# Designing a small helical binder for ribosomal protein bL21

Let's begin with the surface our binder covers. It belongs to the large ribosomal subunit protein bL21 from Cyanobacteriota, and it consists of beta strands and adjoining loops, where a hydrophobic patch lies among polar and charged side chains. The binder is a helical miniprotein of 69 residues. Every structure and outcome here is computed, and none is measured in an experiment.

Here is the target: MAYAIIAAGGTQLRVEPGRFYDINRLPMEADEKITIDQVLMVENGGEVSVGQPLVEGASVSGTIVSHLRGKKVIVYKMQPKKKTRKKQGHRQDLTRVMVDSITVGGQTISSDSADSSDSDSSD

And here is the starting design: GYYEYYTRNHPNYLMIFELARLIRRARREGRSRARIEYYLRGFLYYYRAVERAGALIPEPRRMYREFMQ

Here is the predicted structure of the unmutated complex.
């Protein structure tokens, strides 16, 4: 199983190939490819690379899925019947990104090879 | 989940908690001292950045004490 921790949008995310993640809006269009080289850590099958702060030679490849608005966090707990003068909370603009693969040390890990768990099936 | 709660206090908490997990796993599995130290150097890098920002909360401090015995 493989994952990486990346820095994006002023925060850190743990990402795995084949999954979607929402990050702060990127100036990119849907279906556009992105390469994230702000990789803080990668684990691949027990082999771990930790950056200080970036792992050299590591990147995460993804595809822009869509843009979203308004991160609704908690509507149920914070709604005392109260004054609705909160219309000013900045709605976060987000971009949903599919993580296609993680590259580290010249090796590329995608959902196909990672999911099979027999990642060494090629030989 | 709770990683998002902690990263709201400071973005480095995700790395702090993941490295703590790796340190504990490496100790449990009897991995080499060099590997544990490699993870610990990463943990301390992020821990000290949060400490300098004045954003430490009790749990990372307990981890620090646990690892720096």
């Amino acid at each position: 199983m493989a994952y990486a921790i990346i820095a994006a949008g002023g925060t850190q995310l743990r990402v795995e190939p084949g999954r979607f993640y929402d990050i702060n809006r990127l100036p990119m269009e849907a279906d556009e490819k992105i390469t994230i080289d702000q990789v803080l850590m990668v684990e691949n099958g027990g082999e771990v690379s930790v950056g200080q702060p970036l792992v050299e030679g590591a990147s995460v490849s993804g595809t822009i899925v869509s843009h979203l608005r308004g991160k609704k966090v908690i509507v149920y707990k914070m709604q005392p019947k109260k004054k609705t003068r909160k219309k000013q909370g900045h709605r976060q603009d987000l971009t949903r990104v599919m993580v296609d693969s993680i590259t580290v040390g010249g090796q590329t890990i995608s959902s196909d090879s990672a999911d099979s768990s027999d990642s060494d099936s090629s030989d | 989940g709770y990683y998002e709660y902690y990263t709201r206090n400071h973005p480095n908490y995700l790395m702090i908690f993941e490295l703590a997990r790796l340190i504990r796993r490496a100790r449990r599995e009897g991995r080499s001292r060099a590997r544990i130290e490699y993870y610990l150097r990463g943990f301390l890098y992020y821990y000290r950045a949060v400490e300098r920002a004045g954003a430490l909360i009790p749990e990372p401090r307990r981890m620090y004490r646990e690892f720096m015995q």

The binder's second helix makes most of the contacts. Its Leu14, Met15, Leu19 and Leu22 cover the target's Ile5, Leu13, Leu40, Met41, Val48 and Val50, while its polar groups reach the target's Tyr3, Gln12, Arg14 and Glu43. The third helix meets the target between Gly46 and Pro53. Every replacement is in the binder, and each variant is built on the best design so far.

1. We start with Thr7Tyr + Asn9Leu + Tyr38Arg + Gly42Val. Thr7 and Asn9, in the first helix, have no regular target partner. In the third, Tyr38 rests on target Val50 and hydrogen-bonds to its backbone, while Gly42 grazes target Val50 and Gln52. If these replacements go ahead, the starting design is predicted to be roughly matched, so we keep it. Val42 now packs against target Val50, but Arg38 only brushes target Gln52, and binder Leu19 leaves Val50. Gains and losses may cancel.

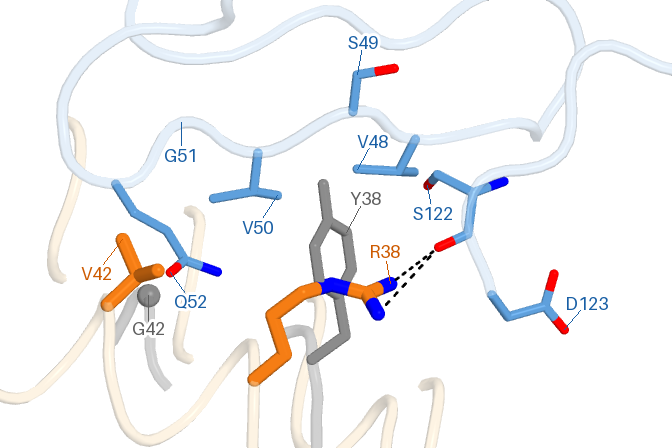
Tyr38Arg + Gly42Val near target Val50 and Gln52, with old side chains in gray, new ones in orange and target residues in blue. Each close-up shows one of several predicted models, with close polar atoms joined by dashes; the text counts only contacts that most of the models share.

2. Next is Pro11Ala, early in the second helix, where the proline's backbone hydrogen-bonds to target Gln12. Next to the starting design, this variant is predicted to bind worse. Alanine keeps that bond, but binder Asn12 loses its own to Gln12, and binder Leu14 leaves target Leu13. Proline's rigid ring may help position these neighbours.

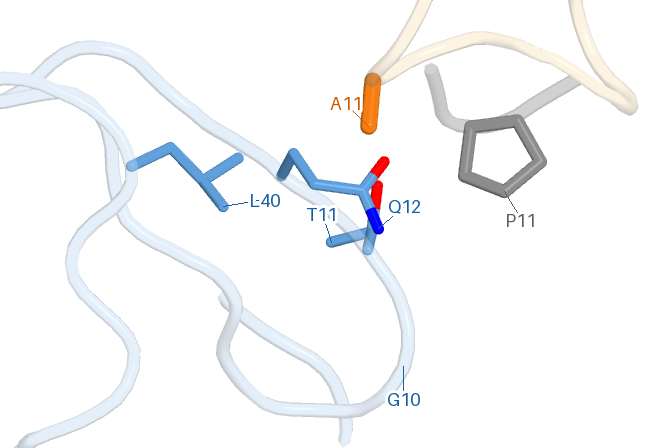
Pro11Ala beside target Thr11, Gln12 and Leu40.

3. Pro11Val + Asn12Leu changes two residues that hydrogen-bond to target Gln12. The computed affinity declines relative to the starting design. Val11 lies against target Gln12 and Leu40, Leu12 finds no lasting partner, and both bonds disappear. Added hydrophobic contact seems a poor trade here, though we cannot separate the two replacements.

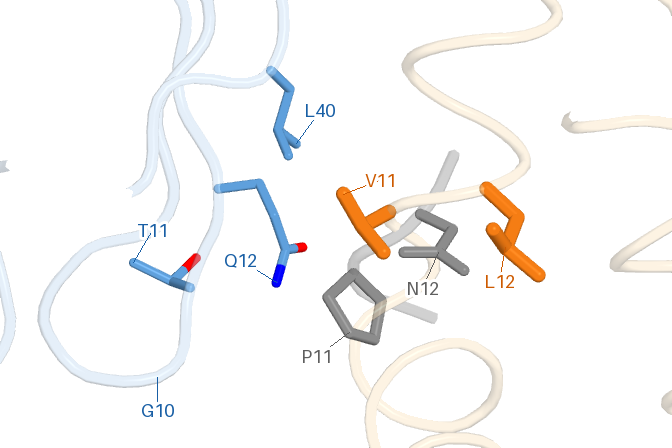
Pro11Val + Asn12Leu with target Thr11, Gln12 and Leu40.

4. Now take Gly42Val + Pro60Ala. Gly42 skims target Val50 and Gln52, and Pro60, in the fourth helix, is off the interface. The binder bearing this pair outperforms the starting design in the prediction and becomes the best design so far. Val42 and binder Tyr39 settle on target Val50, binder Tyr38 adds contact with target Gln52, and binder Pro11 meets target Thr11. Valine plausibly fills space that glycine leaves empty, although Ala60 may contribute too.

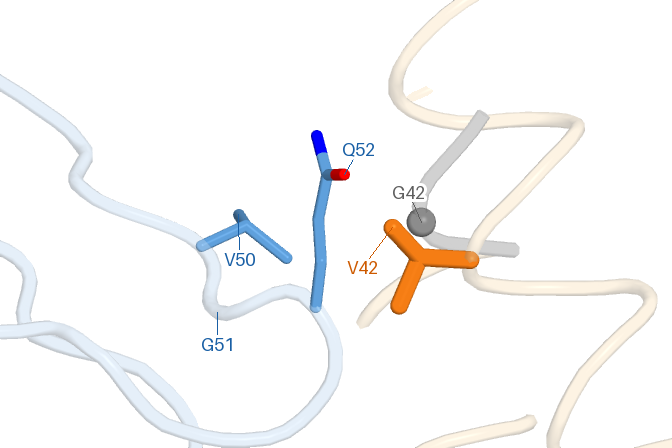
Gly42Val facing target Val50, Gly51 and Gln52.

5. Leu14Ala + Arg25Asp takes us back to the second helix. Leu14 touches target Ile5, Gln12, Leu13 and Arg14, and Arg25 forms a salt bridge with target Glu43. If we make this change, the best design so far is expected to remain the better binder by a wide margin. Ala14 no longer reaches target Leu13 or Arg14, and Asp25, negative like Glu43, loses the bridge. Either loss could account for the drop.

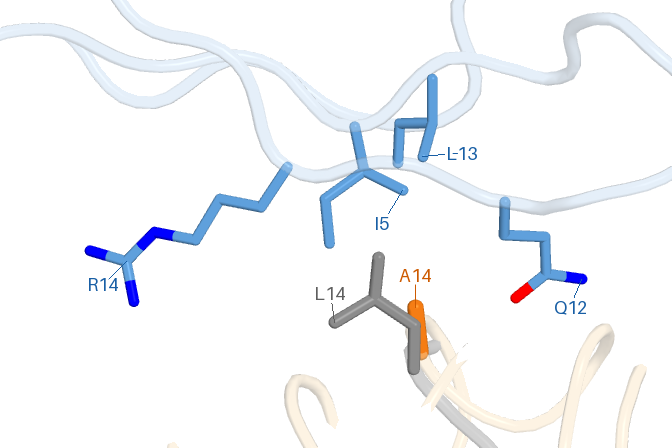
Leu14Ala among target Ile5, Gln12, Leu13 and Arg14.

6. Thr7Gln alters a first-helix residue that just brushes target Thr11. Compared with the best design so far, this variant is predicted to bind better, and we carry it forward. Gln7 hydrogen-bonds to the backbone of target Gln12. As a lone replacement it earns the credit, probably because its longer side chain brings an amide within reach of that strand.

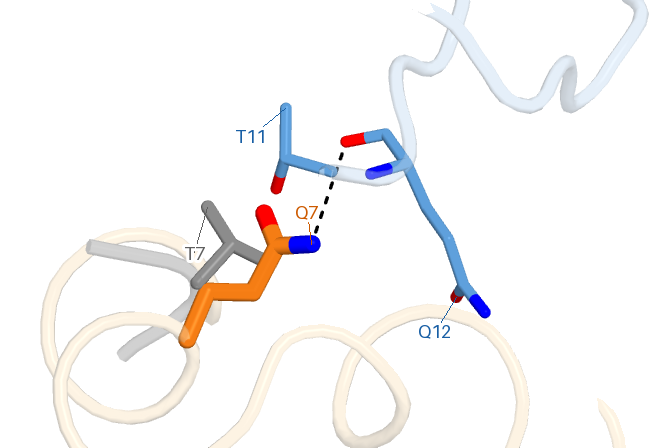
Thr7Gln next to target Thr11 and Gln12.

7. Consider Asn12His + Leu14Tyr + Glu18Trp + Tyr39Met. Asn12 hydrogen-bonds to target Gln12 and Glu18 to target Tyr3, Leu14 and Glu18 both touch target Ile5, and Tyr39 rests on target Val50. Modelled affinity falls steeply relative to the best design so far. The variant cannot be placed reliably on the target, so its contacts are unknown. Several new rings on the second helix may simply crowd the interface.

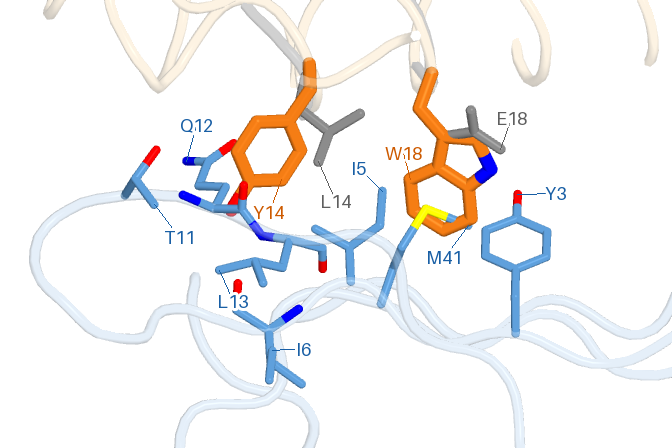
Glu18Trp + Leu14Tyr, laid onto the earlier design's pose, with target Tyr3, Ile5, Gln12 and Met41.

8. Arg61Lys changes a fourth-helix residue with no lasting target contact. The binder bearing it is predicted to perform like the best design so far, and Arg61 stays. Lysine also finds no partner, and keeping the same charge away from the interface presumably changes little.

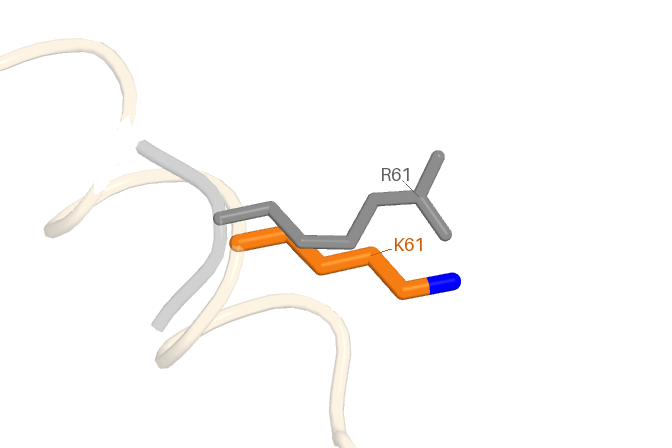
Arg61Lys, with no target residue near enough to draw.

9. In Gln7Val + Asn12Asp, both original residues hydrogen-bond to target Gln12, with Gln7 reaching its backbone. If this pair goes in, the best design so far is predicted to be much the better binder. Asp12 keeps its bond, whereas Val7 loses touch with the target. That points toward position 7, since valine's short side chain cannot hydrogen-bond, but neither replacement is tested alone.

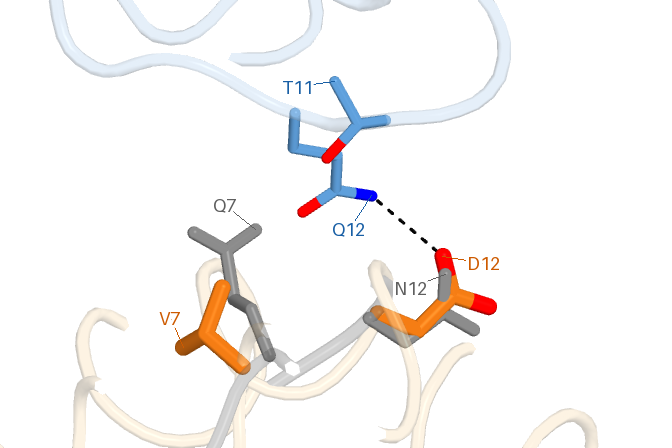
Gln7Val + Asn12Asp beside target Thr11 and Gln12.

10. Ile57Thr sits in a binder loop, where isoleucine has no regular contact with the target. Next to the best design so far, this variant binds far worse in the model. Threonine has no such contact either, so the interface does not explain the result. Perhaps the isoleucine supports the binder's own fold.

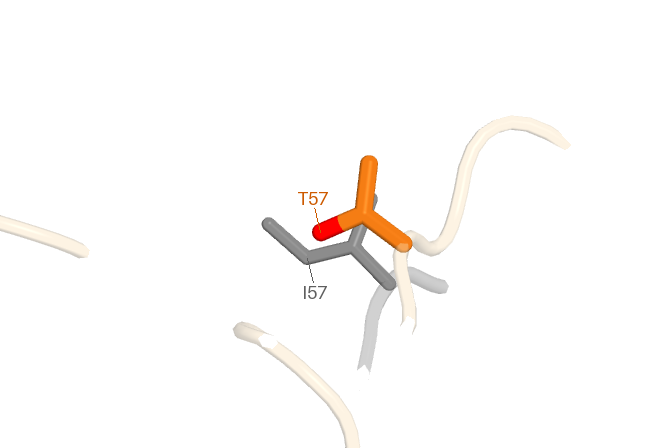
Ile57Thr, with no target residue within drawing range.

11. Glu18Leu replaces a second-helix residue that hydrogen-bonds to target Tyr3 and lies against both Tyr3 and Ile5. Predicted affinity declines relative to the best design so far. Leu18 retains only the Ile5 contact, and binder Leu14 loses target Arg14. The likely lesson is that this position needs a polar tip for the tyrosine as well as carbon atoms for packing.

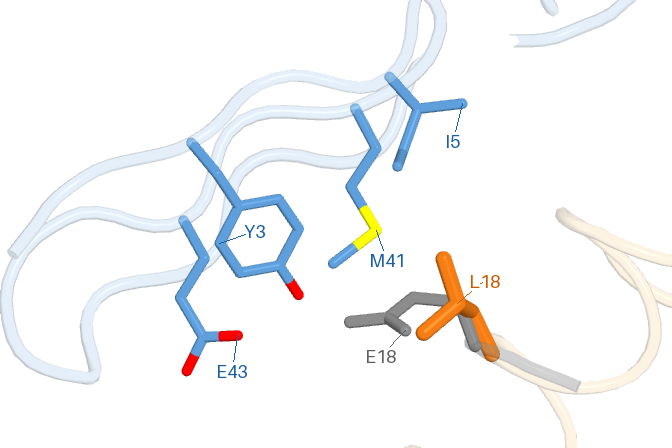
Glu18Leu with target Tyr3, Ile5, Met41 and Glu43.

12. Now we try Leu14Lys + Glu18Arg + Arg21Tyr + Arg31Lys. Leu14 covers target Ile5 and Gln12 through Arg14, Glu18 and Arg21 hydrogen-bond to target Tyr3, and Arg21 also pairs with target Glu43. Arg31, in a loop, has no target partner. This binder is predicted to underperform the best design so far by a long way, and no dependable arrangement emerges. Positive charges near target Ile5 and Arg14 are plausible culprits, as is removing a salt bridge.

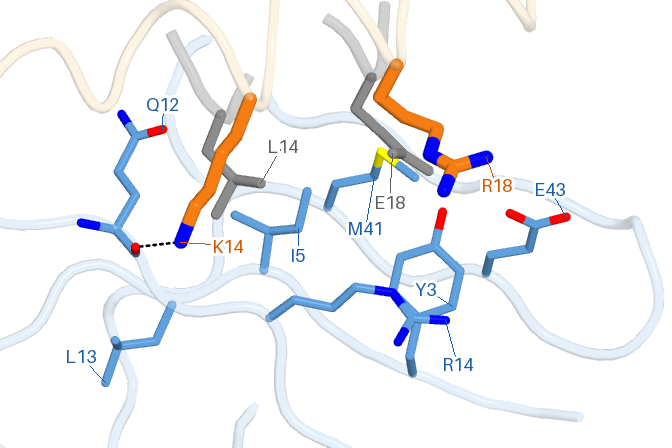
Glu18Arg + Leu14Lys among target Tyr3, Ile5, Arg14 and Met41.

13. In Pro11Ser + Tyr46Arg, the proline rests on target Thr11, and the third-helix tyrosine lightly touches target Gln12, Leu40 and Pro53. If both are replaced, the best design so far is expected to remain far the stronger binder. The variant's position on the target is uncertain. Serine may loosen the start of the second helix, or arginine may suit the partly hydrophobic surroundings poorly.

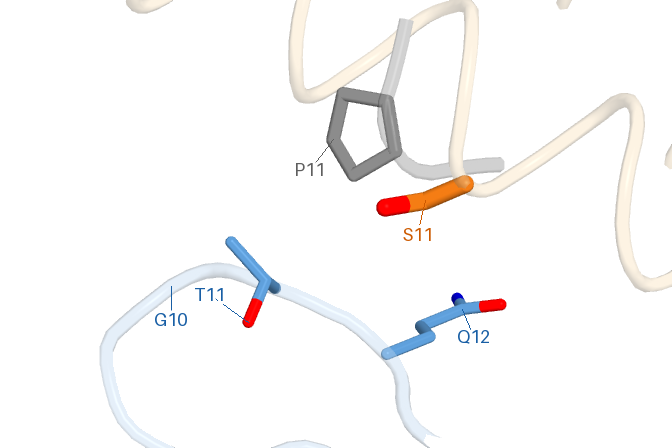
Pro11Ser near target Gly10, Thr11 and Gln12.

14. Next comes Glu4Asn + Asn12Asp + Tyr38Arg + Ala49Arg. Glu4, in a loop, and Ala49, in the third helix, have no lasting target contacts. Asn12 hydrogen-bonds to target Gln12, while Tyr38 lies on target Val50 and Gln52 and bonds to the Val50 backbone. Set beside the best design so far, this variant is predicted to bind better, and we keep all four replacements. Asp12 retains its bond, Arg38 merely grazes target Gln52, and the other two gain no partner. The contacts do not explain the improvement.

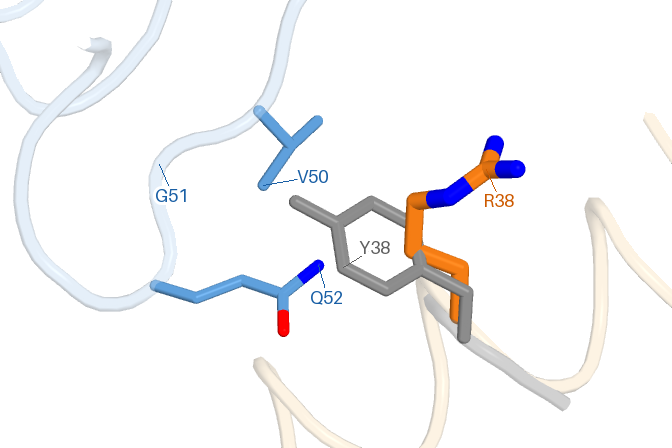
Tyr38Arg beside target Val50, Gly51 and Gln52.

15. Asp12Ser + Arg25Lys changes the residues that hydrogen-bond to target Gln12 and form a salt bridge with target Glu43, respectively. Computed affinity drops relative to the best design so far. Ser12 hardly reaches Gln12, Lys25 holds no bridge, and binder Gln7 loses a hydrogen bond to target Thr11. Both new side chains are shorter, so reach may matter, and positive charge alone does not preserve the bridge here.

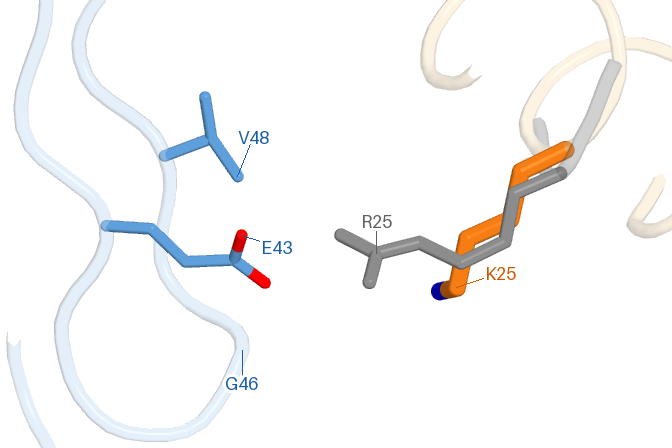
Arg25Lys with target Glu43, Gly46 and Val48.

16. With Asp12His + Tyr46Val, we start from a hydrogen bond to target Gln12 and the tyrosine's glancing contacts with target Gln12, Leu40 and Pro53. The binder bearing this pair greatly underperforms the best design so far in the prediction, and its placement is unreliable. Histidine may fit poorly beside Gln12, or Tyr46 may matter more than its light contacts suggest.

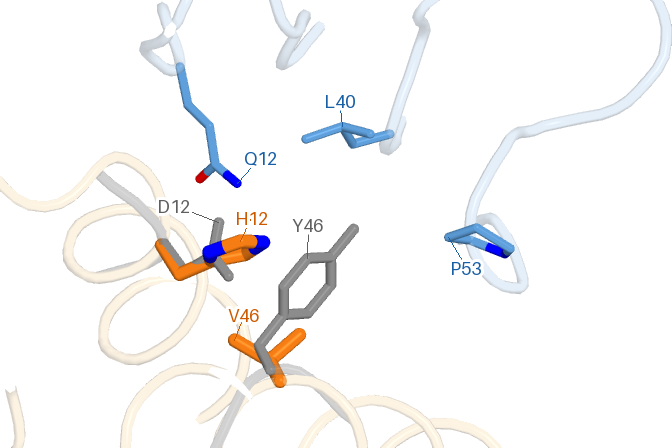
Tyr46Val + Asp12His, superimposed on the earlier design's pose, with target Gln12, Leu40 and Pro53.

17. Take Asp12Met + Leu19Glu + Leu22Val + Arg41His. Asp12 bonds to target Gln12, Leu19 covers target Val50, Leu22 covers target Met41 and Val48, and Arg41 skims target Gln52. If these go ahead, the best design so far is predicted to stay far ahead as a binder. There is no trustworthy complex to inspect. Putting a charge against the hydrophobic patch while shortening a neighbouring leucine is probably costly, though the other replacements may share the blame.

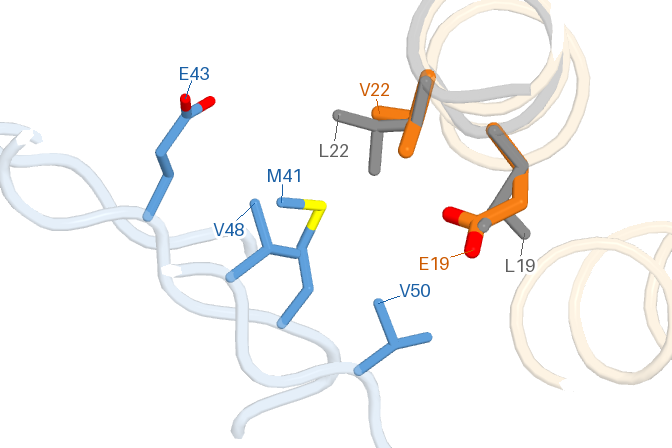
Leu22Val + Leu19Glu, overlaid on the earlier design's pose, with target Met41, Val48 and Val50.

18. Gly1Trp changes the binder's first residue, which has no regular target partner. Next to the best design so far, this variant is predicted to bind worse. Trp1 reaches target Leu13, but binder Glu18 stops packing against target Tyr3 and Met41, while also escaping the like charge of target Glu43. The new contact may come at the expense of a more useful central fit.

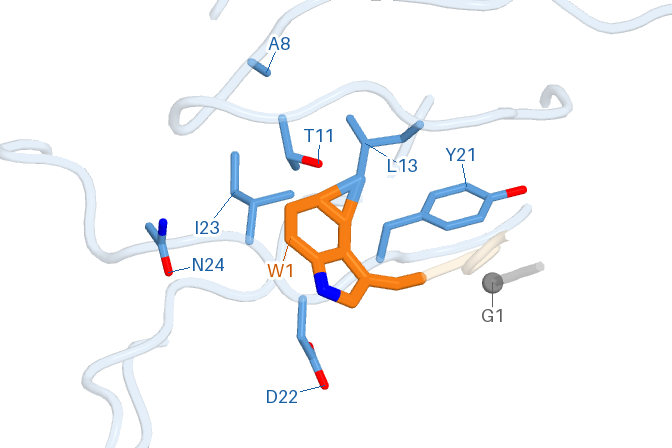
Gly1Trp near target Ala8, Thr11, Leu13 and Tyr21.

The best design overall is therefore variant 14, which is predicted to bind far better than the starting design. It carries Glu4Asn + Thr7Gln + Asn12Asp + Tyr38Arg + Gly42Val + Ala49Arg + Pro60Ala.

Here is its sequence: GYYNYYQRNHPDYLMIFELARLIRRARREGRSRARIERYLRVFLYYYRRVERAGALIPEARRMYREFMQ

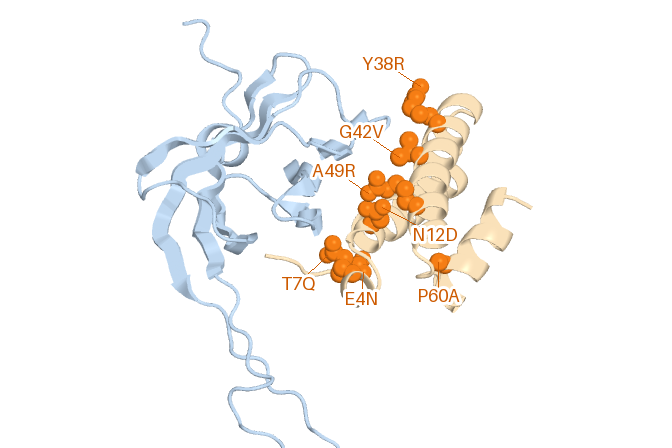
The whole final complex, with the target in pale blue, the binder in pale orange and side chains that differ from the start as orange spheres.

So what does this target want? The predictions favor a hydrophobic centre, with binder Leu14 and Met15 over target Ile5, and binder Leu19 and Leu22 over target Met41, Val48 and Val50. From the third helix, Tyr39 and Val42 add cover for target Val50, and Tyr45 meets target Pro53.

Around that centre, they favor polar side chains with the reach to meet their partners: glutamine at binder position 7 for target Thr11 and the Gln12 backbone, aspartate or asparagine at 12 for target Gln12, glutamate at 18 for target Tyr3, and arginines at 21 and 25 for target Glu43. They also favor keeping binder Pro11, Ile57 and possibly Tyr46, however modest their contacts look.

What they disfavor, mostly on the evidence of combined replacements, is shrinking or charging the central leucines, crowding the second helix with aromatic rings, and giving up the polar links to target Tyr3, Gln12 and Glu43.